The site on this bacterial putative oxidoreductase poses a mixed chemical problem. Much of it is loop, with backbone groups available for hydrogen bonding, while neighbouring helices present aromatic, aliphatic and charged side chains. The binder that must match both is a nanobody.

Target sequence: MEKMDSNTILITGGANGIGLVLAERFITAGNKVIICGRREDKLAEAKKKIPELHTYKFDVSKEEDRIALYEQVTHEHPDVNVLLNNAGVQRYLQLDEKEPWKNTESEIATNLDAPIHLAMLFTQHFLGREYAAIMNVTSGLSHVPLVVVPVYNATKAGLHSFTLSLRKQLEKHNIEVIEISPPHTNTDLGAPGANTAGVPVEEFADAVMKGLMEGQQEVTYGWSQLTAQASRAERDEIFKQLNADY

Starting nanobody: QVQLQESGGGLVQTGGSLRLSCKASGRSFNSLAMAWSRQAPGKQREFVASIEFLPGSTYYSGSVKGRFTVSRDNAKETVYLQMNDLKPEDSAVYYCAAAHLGDLDEDGNYREYWGRGTQVTVSS

Every structure here is predicted, and each binding outcome is calculated from the modelled interface, not measured. Numbering is sequential along each chain, without an antibody scheme.

The first mutant combines S50T in CDR2 with L104I in CDR3. Ser50 hydrogen-bonds to the backbone of target Gly198, and Leu104 grazes target Gln90. Predicted binding is essentially unchanged, so the starting design remains the current lead. Thr50 keeps the bond and Ile104 rests against Gln90; both swaps probably preserve the chemistry that matters.

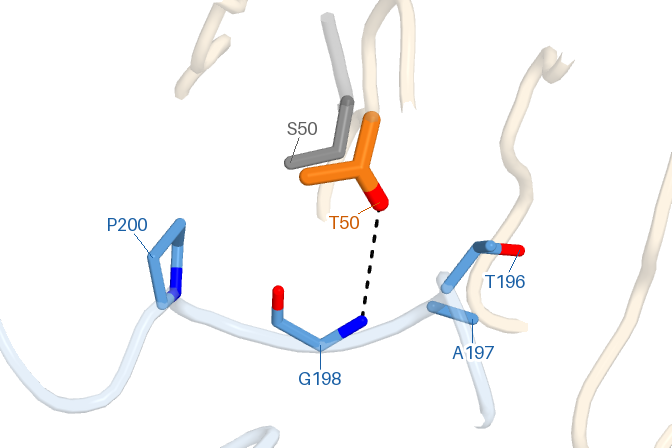
S50T beside target Gly198 and Pro200, with the old side chain gray, the new one orange and target residues blue. These views use one predicted model apiece and draw its polar contacts as dashes; the text counts only contacts that most of the models share.

A33Y and A35D replace CDR1 alanines that both touch target Ala197, with Ala35 also meeting target Thr196. The mutant comes out behind in the prediction and has no reliable pose. A large ring or a partly buried carboxylate could each be hard to fit against this loop.

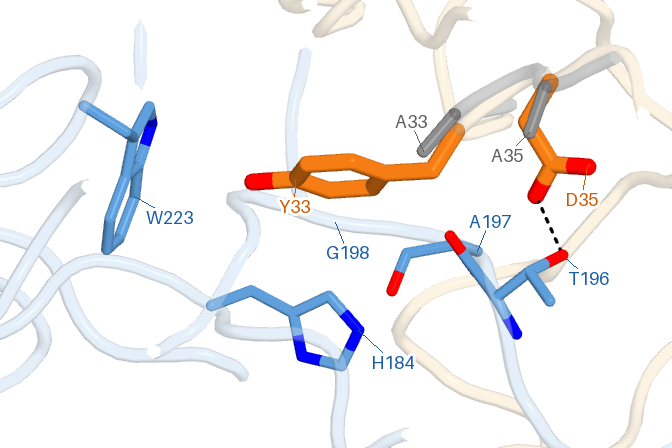
A33Y and A35D near target Thr196, Ala197 and Gly198.

F53I and L101N alter two hydrophobic contacts: CDR2 Phe53 lies against target Trp223, Gln241 and Leu242, and CDR3 Leu101 against target His184. Predicted binding is greatly reduced. The nanobody cannot be placed with confidence. Lost nonpolar surface is a plausible cause, though neither mutation can be singled out.

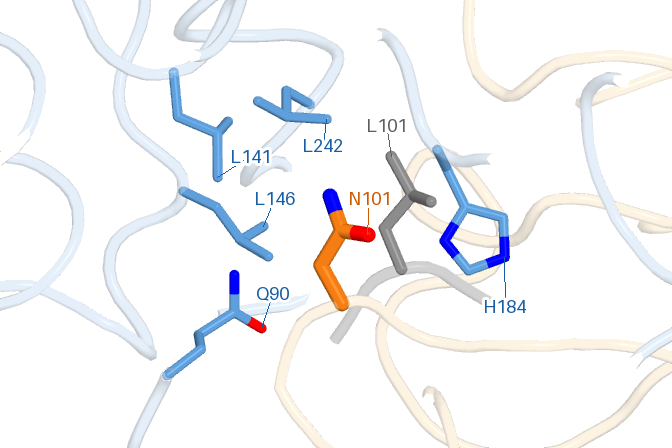
L101N among target Gln90, Leu146 and His184.

L101Y and Y110F change CDR3 residues that both lean on target His184; Tyr110 also hydrogen-bonds to it and to target Gln90. The modelled interaction stays about level, and neither mutation is kept. Tyr101 additionally reaches target Leu146 and Leu242, while Phe110 retains packing without the hydrogen bonds. The gain and loss may cancel, or both may be small.

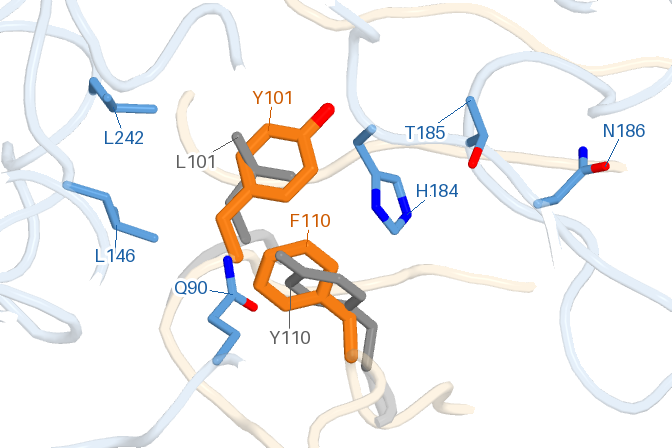
L101Y and Y110F around target Gln90, Leu146, His184 and Leu242.

R27N comes with Y59E. Arg27 in CDR1 only brushes target Asp245, whereas Tyr59 in CDR2 covers target Val199, Pro200, Glu203 and Tyr221. The calculation strongly disfavors the pair and yields no dependable pose. Y59E is the likelier cause, since it removes broad aromatic packing and would put a negative charge near Glu203, but it is not tested alone.

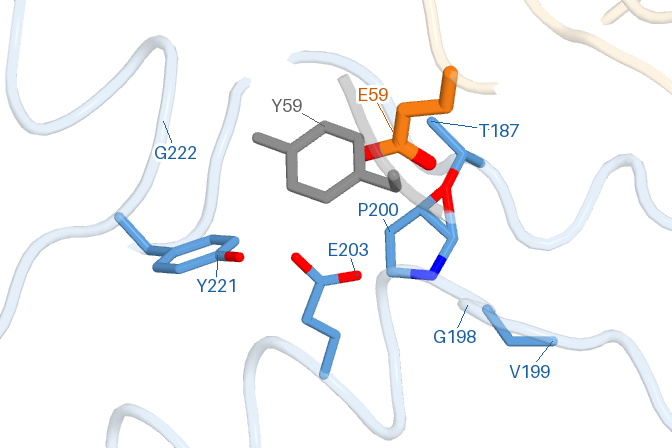
Y59E facing target Val199, Pro200, Glu203 and Tyr221.

S28N is paired with S50T. Ser28 in CDR1 touches target Asp245, and Ser50 bonds to target Gly198. This mutant is a better predicted binder and becomes the current lead. The Asn28 backbone hydrogen-bonds to Asp245 as binder Ser31 lets go of it, and the backbones of binder Leu101 and Tyr110 bond to target Gln90 and Asn195, respectively. Thr50 keeps its bond and brought no gain alongside L104I, so Asn28 is the likelier contributor, perhaps by adjusting how CDR1 sits.

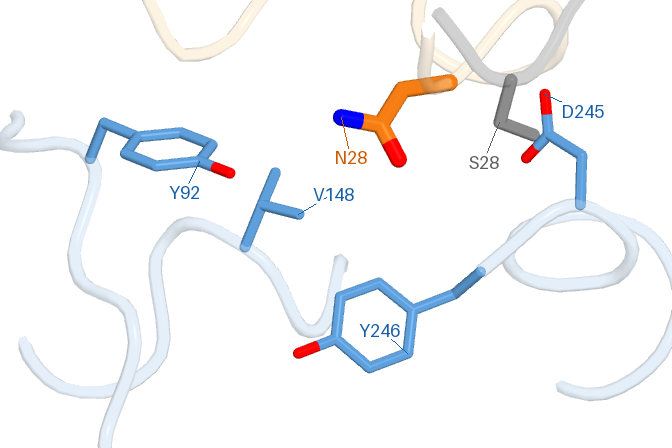
S28N near target Asp245 and Tyr246, with the old binder laid onto the new pose.

In CDR3, A99E replaces an alanine that skims target His184 and Ala197, and Y110L replaces the ring lying on His184. The modelled interaction gets weaker. Glu99 hydrogen-bonds to His184 and Leu110 still touches it, but the bonds from binder positions 50, 101 and 110 disappear. One new bond may not repay those losses and the cost of burying a charge.

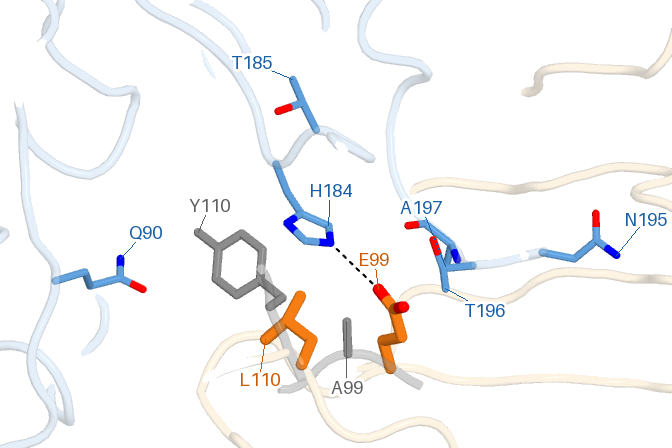
A99E and Y110L near target His184, Asn195 and Ala197.

A33I and G102A enlarge two small residues: Ala33 sits on target Ala197, and Gly102 in CDR3 hardly reaches target Tyr92. Predicted binding is improved, and both mutations pass into the current lead. Ile33 spans target Ala197 and Gly198, while Ala102 makes only glancing contacts. Elsewhere, binder Asn28 gains a hydrogen bond to the backbone of target Leu242, and binder Asn109 one to target Thr187. Isoleucine probably fills spare room, although alanine could also help by stiffening CDR3.

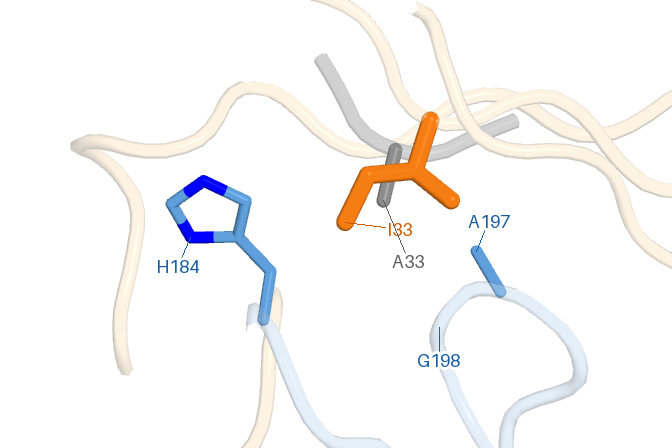
A33I beside target His184, Ala197 and Gly198.

F53P and L104I replace residues now resting on target Gln241 and Gln90, respectively. The mutant comes out ahead in the prediction and takes over as the current lead. Pro53 and Ile33 both meet target His184, and binder Glu52 gains a bond to its backbone. Ile104 makes little contact, and binder Leu54 loses packing on target Trp223, Leu226 and Ile238. Since L104I appeared earlier in a neutral pair, reshaping of CDR2 by proline is the more plausible explanation.

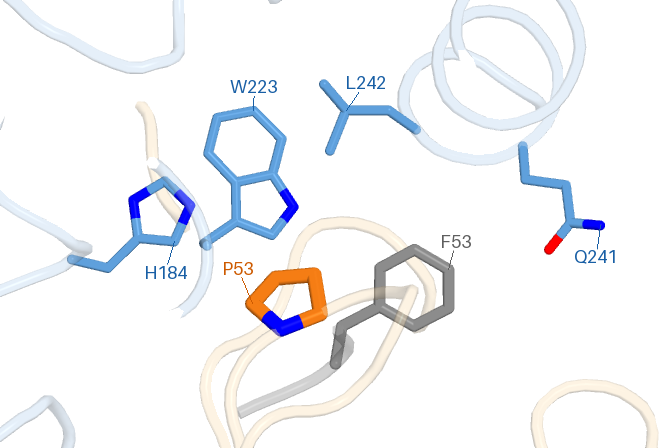
F53P among target His184, Trp223, Gln241 and Leu242.

I33R and L101M change residues flanking target His184; Ile33 also touches target Ala197, and the Leu101 backbone bonds to target Gln90. The result is a far poorer predicted binder, with no trustworthy pose. Methionine is a fairly conservative swap, so suspicion falls on the long, charged arginine, at a position where tyrosine also belonged to a disfavored pair.

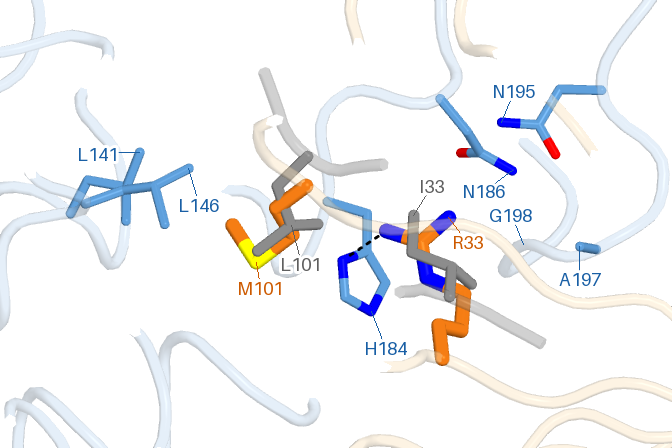
I33R and L101M near target Leu146, His184 and Ala197.

L101F and Y110D also replace neighbours of target His184, whose own backbones bond to target Gln90 and Asn195. Predicted binding is sharply reduced. The pose shifts, and although Phe101 touches target Leu141, Leu146, His184 and Trp223, Asp110 finds no lasting partner. With phenylalanine tolerated at 110 and the leucine and aspartate mutants disfavored, an aromatic ring there seems valuable, though each came with a second mutation.

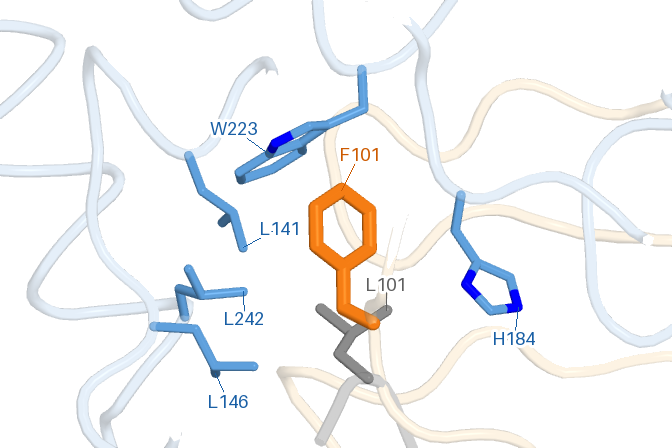
L101F among target Leu141, Leu146, His184 and Trp223.

N28T is combined with P55G. Asn28 hydrogen-bonds to target Leu242 and Asp245, and Pro55 in CDR2 nestles against target Leu226 and Ile238. Predicted binding is about the same, and the current lead stands. Thr28 merely grazes Asp245 and Gly55 has no consistent contact. Neighbours may compensate: the backbone of binder Phe29 bonds to Asp245, and binder Leu54 settles onto target Trp223 and Leu242.

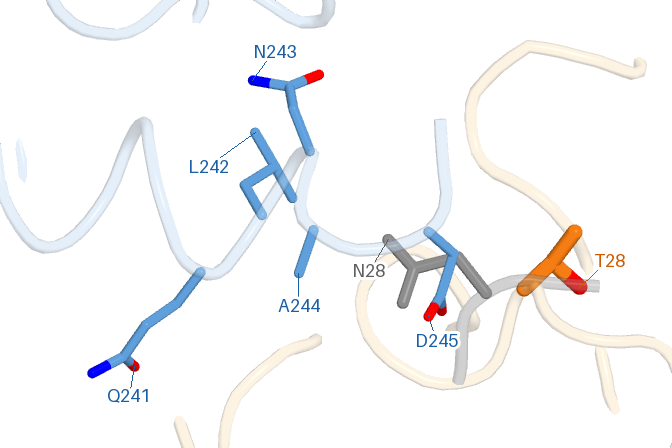
N28T beside target Leu242 and Asp245.

E52Y accompanies L101R. Glu52 in CDR2 bridges the backbones of target His184 and Trp223 and touches target Val199, while Leu101 lies on His184. This mutant falls far behind in the prediction, and its placement is uncertain. Tyrosine probably cannot reproduce the carboxylate's bridge, and arginine may be ill suited to the partly nonpolar surroundings of 101.

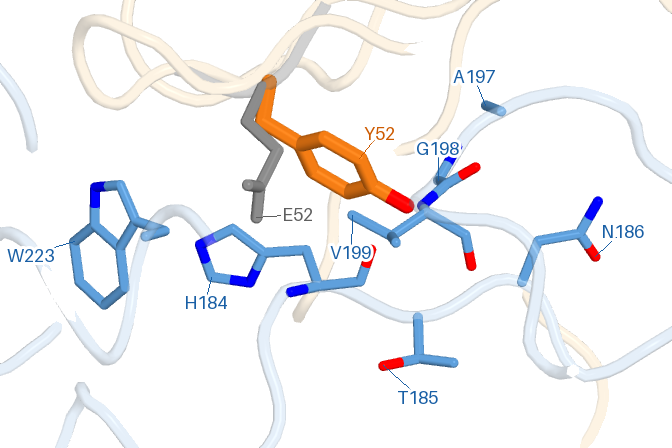
E52Y near target His184, Val199 and Trp223, with the mutant laid onto the earlier design's pose.

E52F and P55W put aromatic rings in place of that bridging glutamate and the proline on target Leu226 and Ile238. The modelled interaction gets much weaker, and no convincing pose emerges. A phenylalanine side chain cannot make the bridge, and tryptophan may crowd the helices. Both mutants lacking Glu52 fare badly, which suggests that it matters.

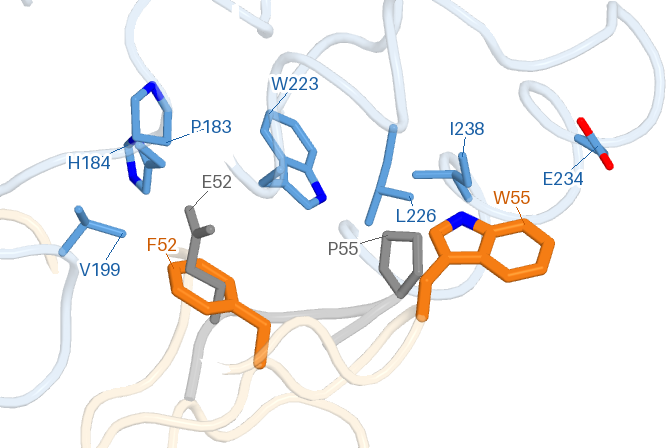
E52F and P55W near target His184, Trp223, Leu226 and Ile238.

The best design overall carries S28N, A33I, S50T, F53P, G102A and L104I. It is a far better predicted binder than the start, with a confidently modelled interface.

Final sequence: QVQLQESGGGLVQTGGSLRLSCKASGRNFNSLIMAWSRQAPGKQREFVATIEPLPGSTYYSGSVKGRFTVSRDNAKETVYLQMNDLKPEDSAVYYCAAAHLADIDEDGNYREYWGRGTQVTVSS

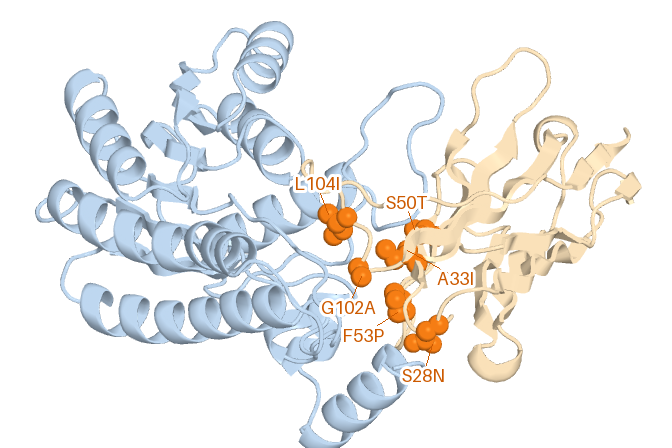
The final complex, with the target pale blue, the binder pale orange and side chains that differ from the start as orange spheres.

The predictions favor a binder that surrounds target His184 and hydrogen-bonds to nearby backbone. Around the histidine, that means a moderate aliphatic side chain at binder position 33, glutamate at 52, proline at 53, leucine or tyrosine at 101 and an aromatic ring at 110. Along the target loop from Asn195 to Pro200, they favor the binder's small Ala35, a hydroxyl at 50 and aromatic Tyr59. Binder Glu112 also bonds to this loop, and binder Glu106 and Asp107 form salt bridges with target Arg39, though none of these is varied.

Binder positions 28, 55 and 104 appear to tolerate modest swaps. Because the mutations come in pairs, the warnings are inferences: avoid large rings or charge at 33, charge at 35, 59, 99, 101 or 110, and aromatic replacements for Glu52.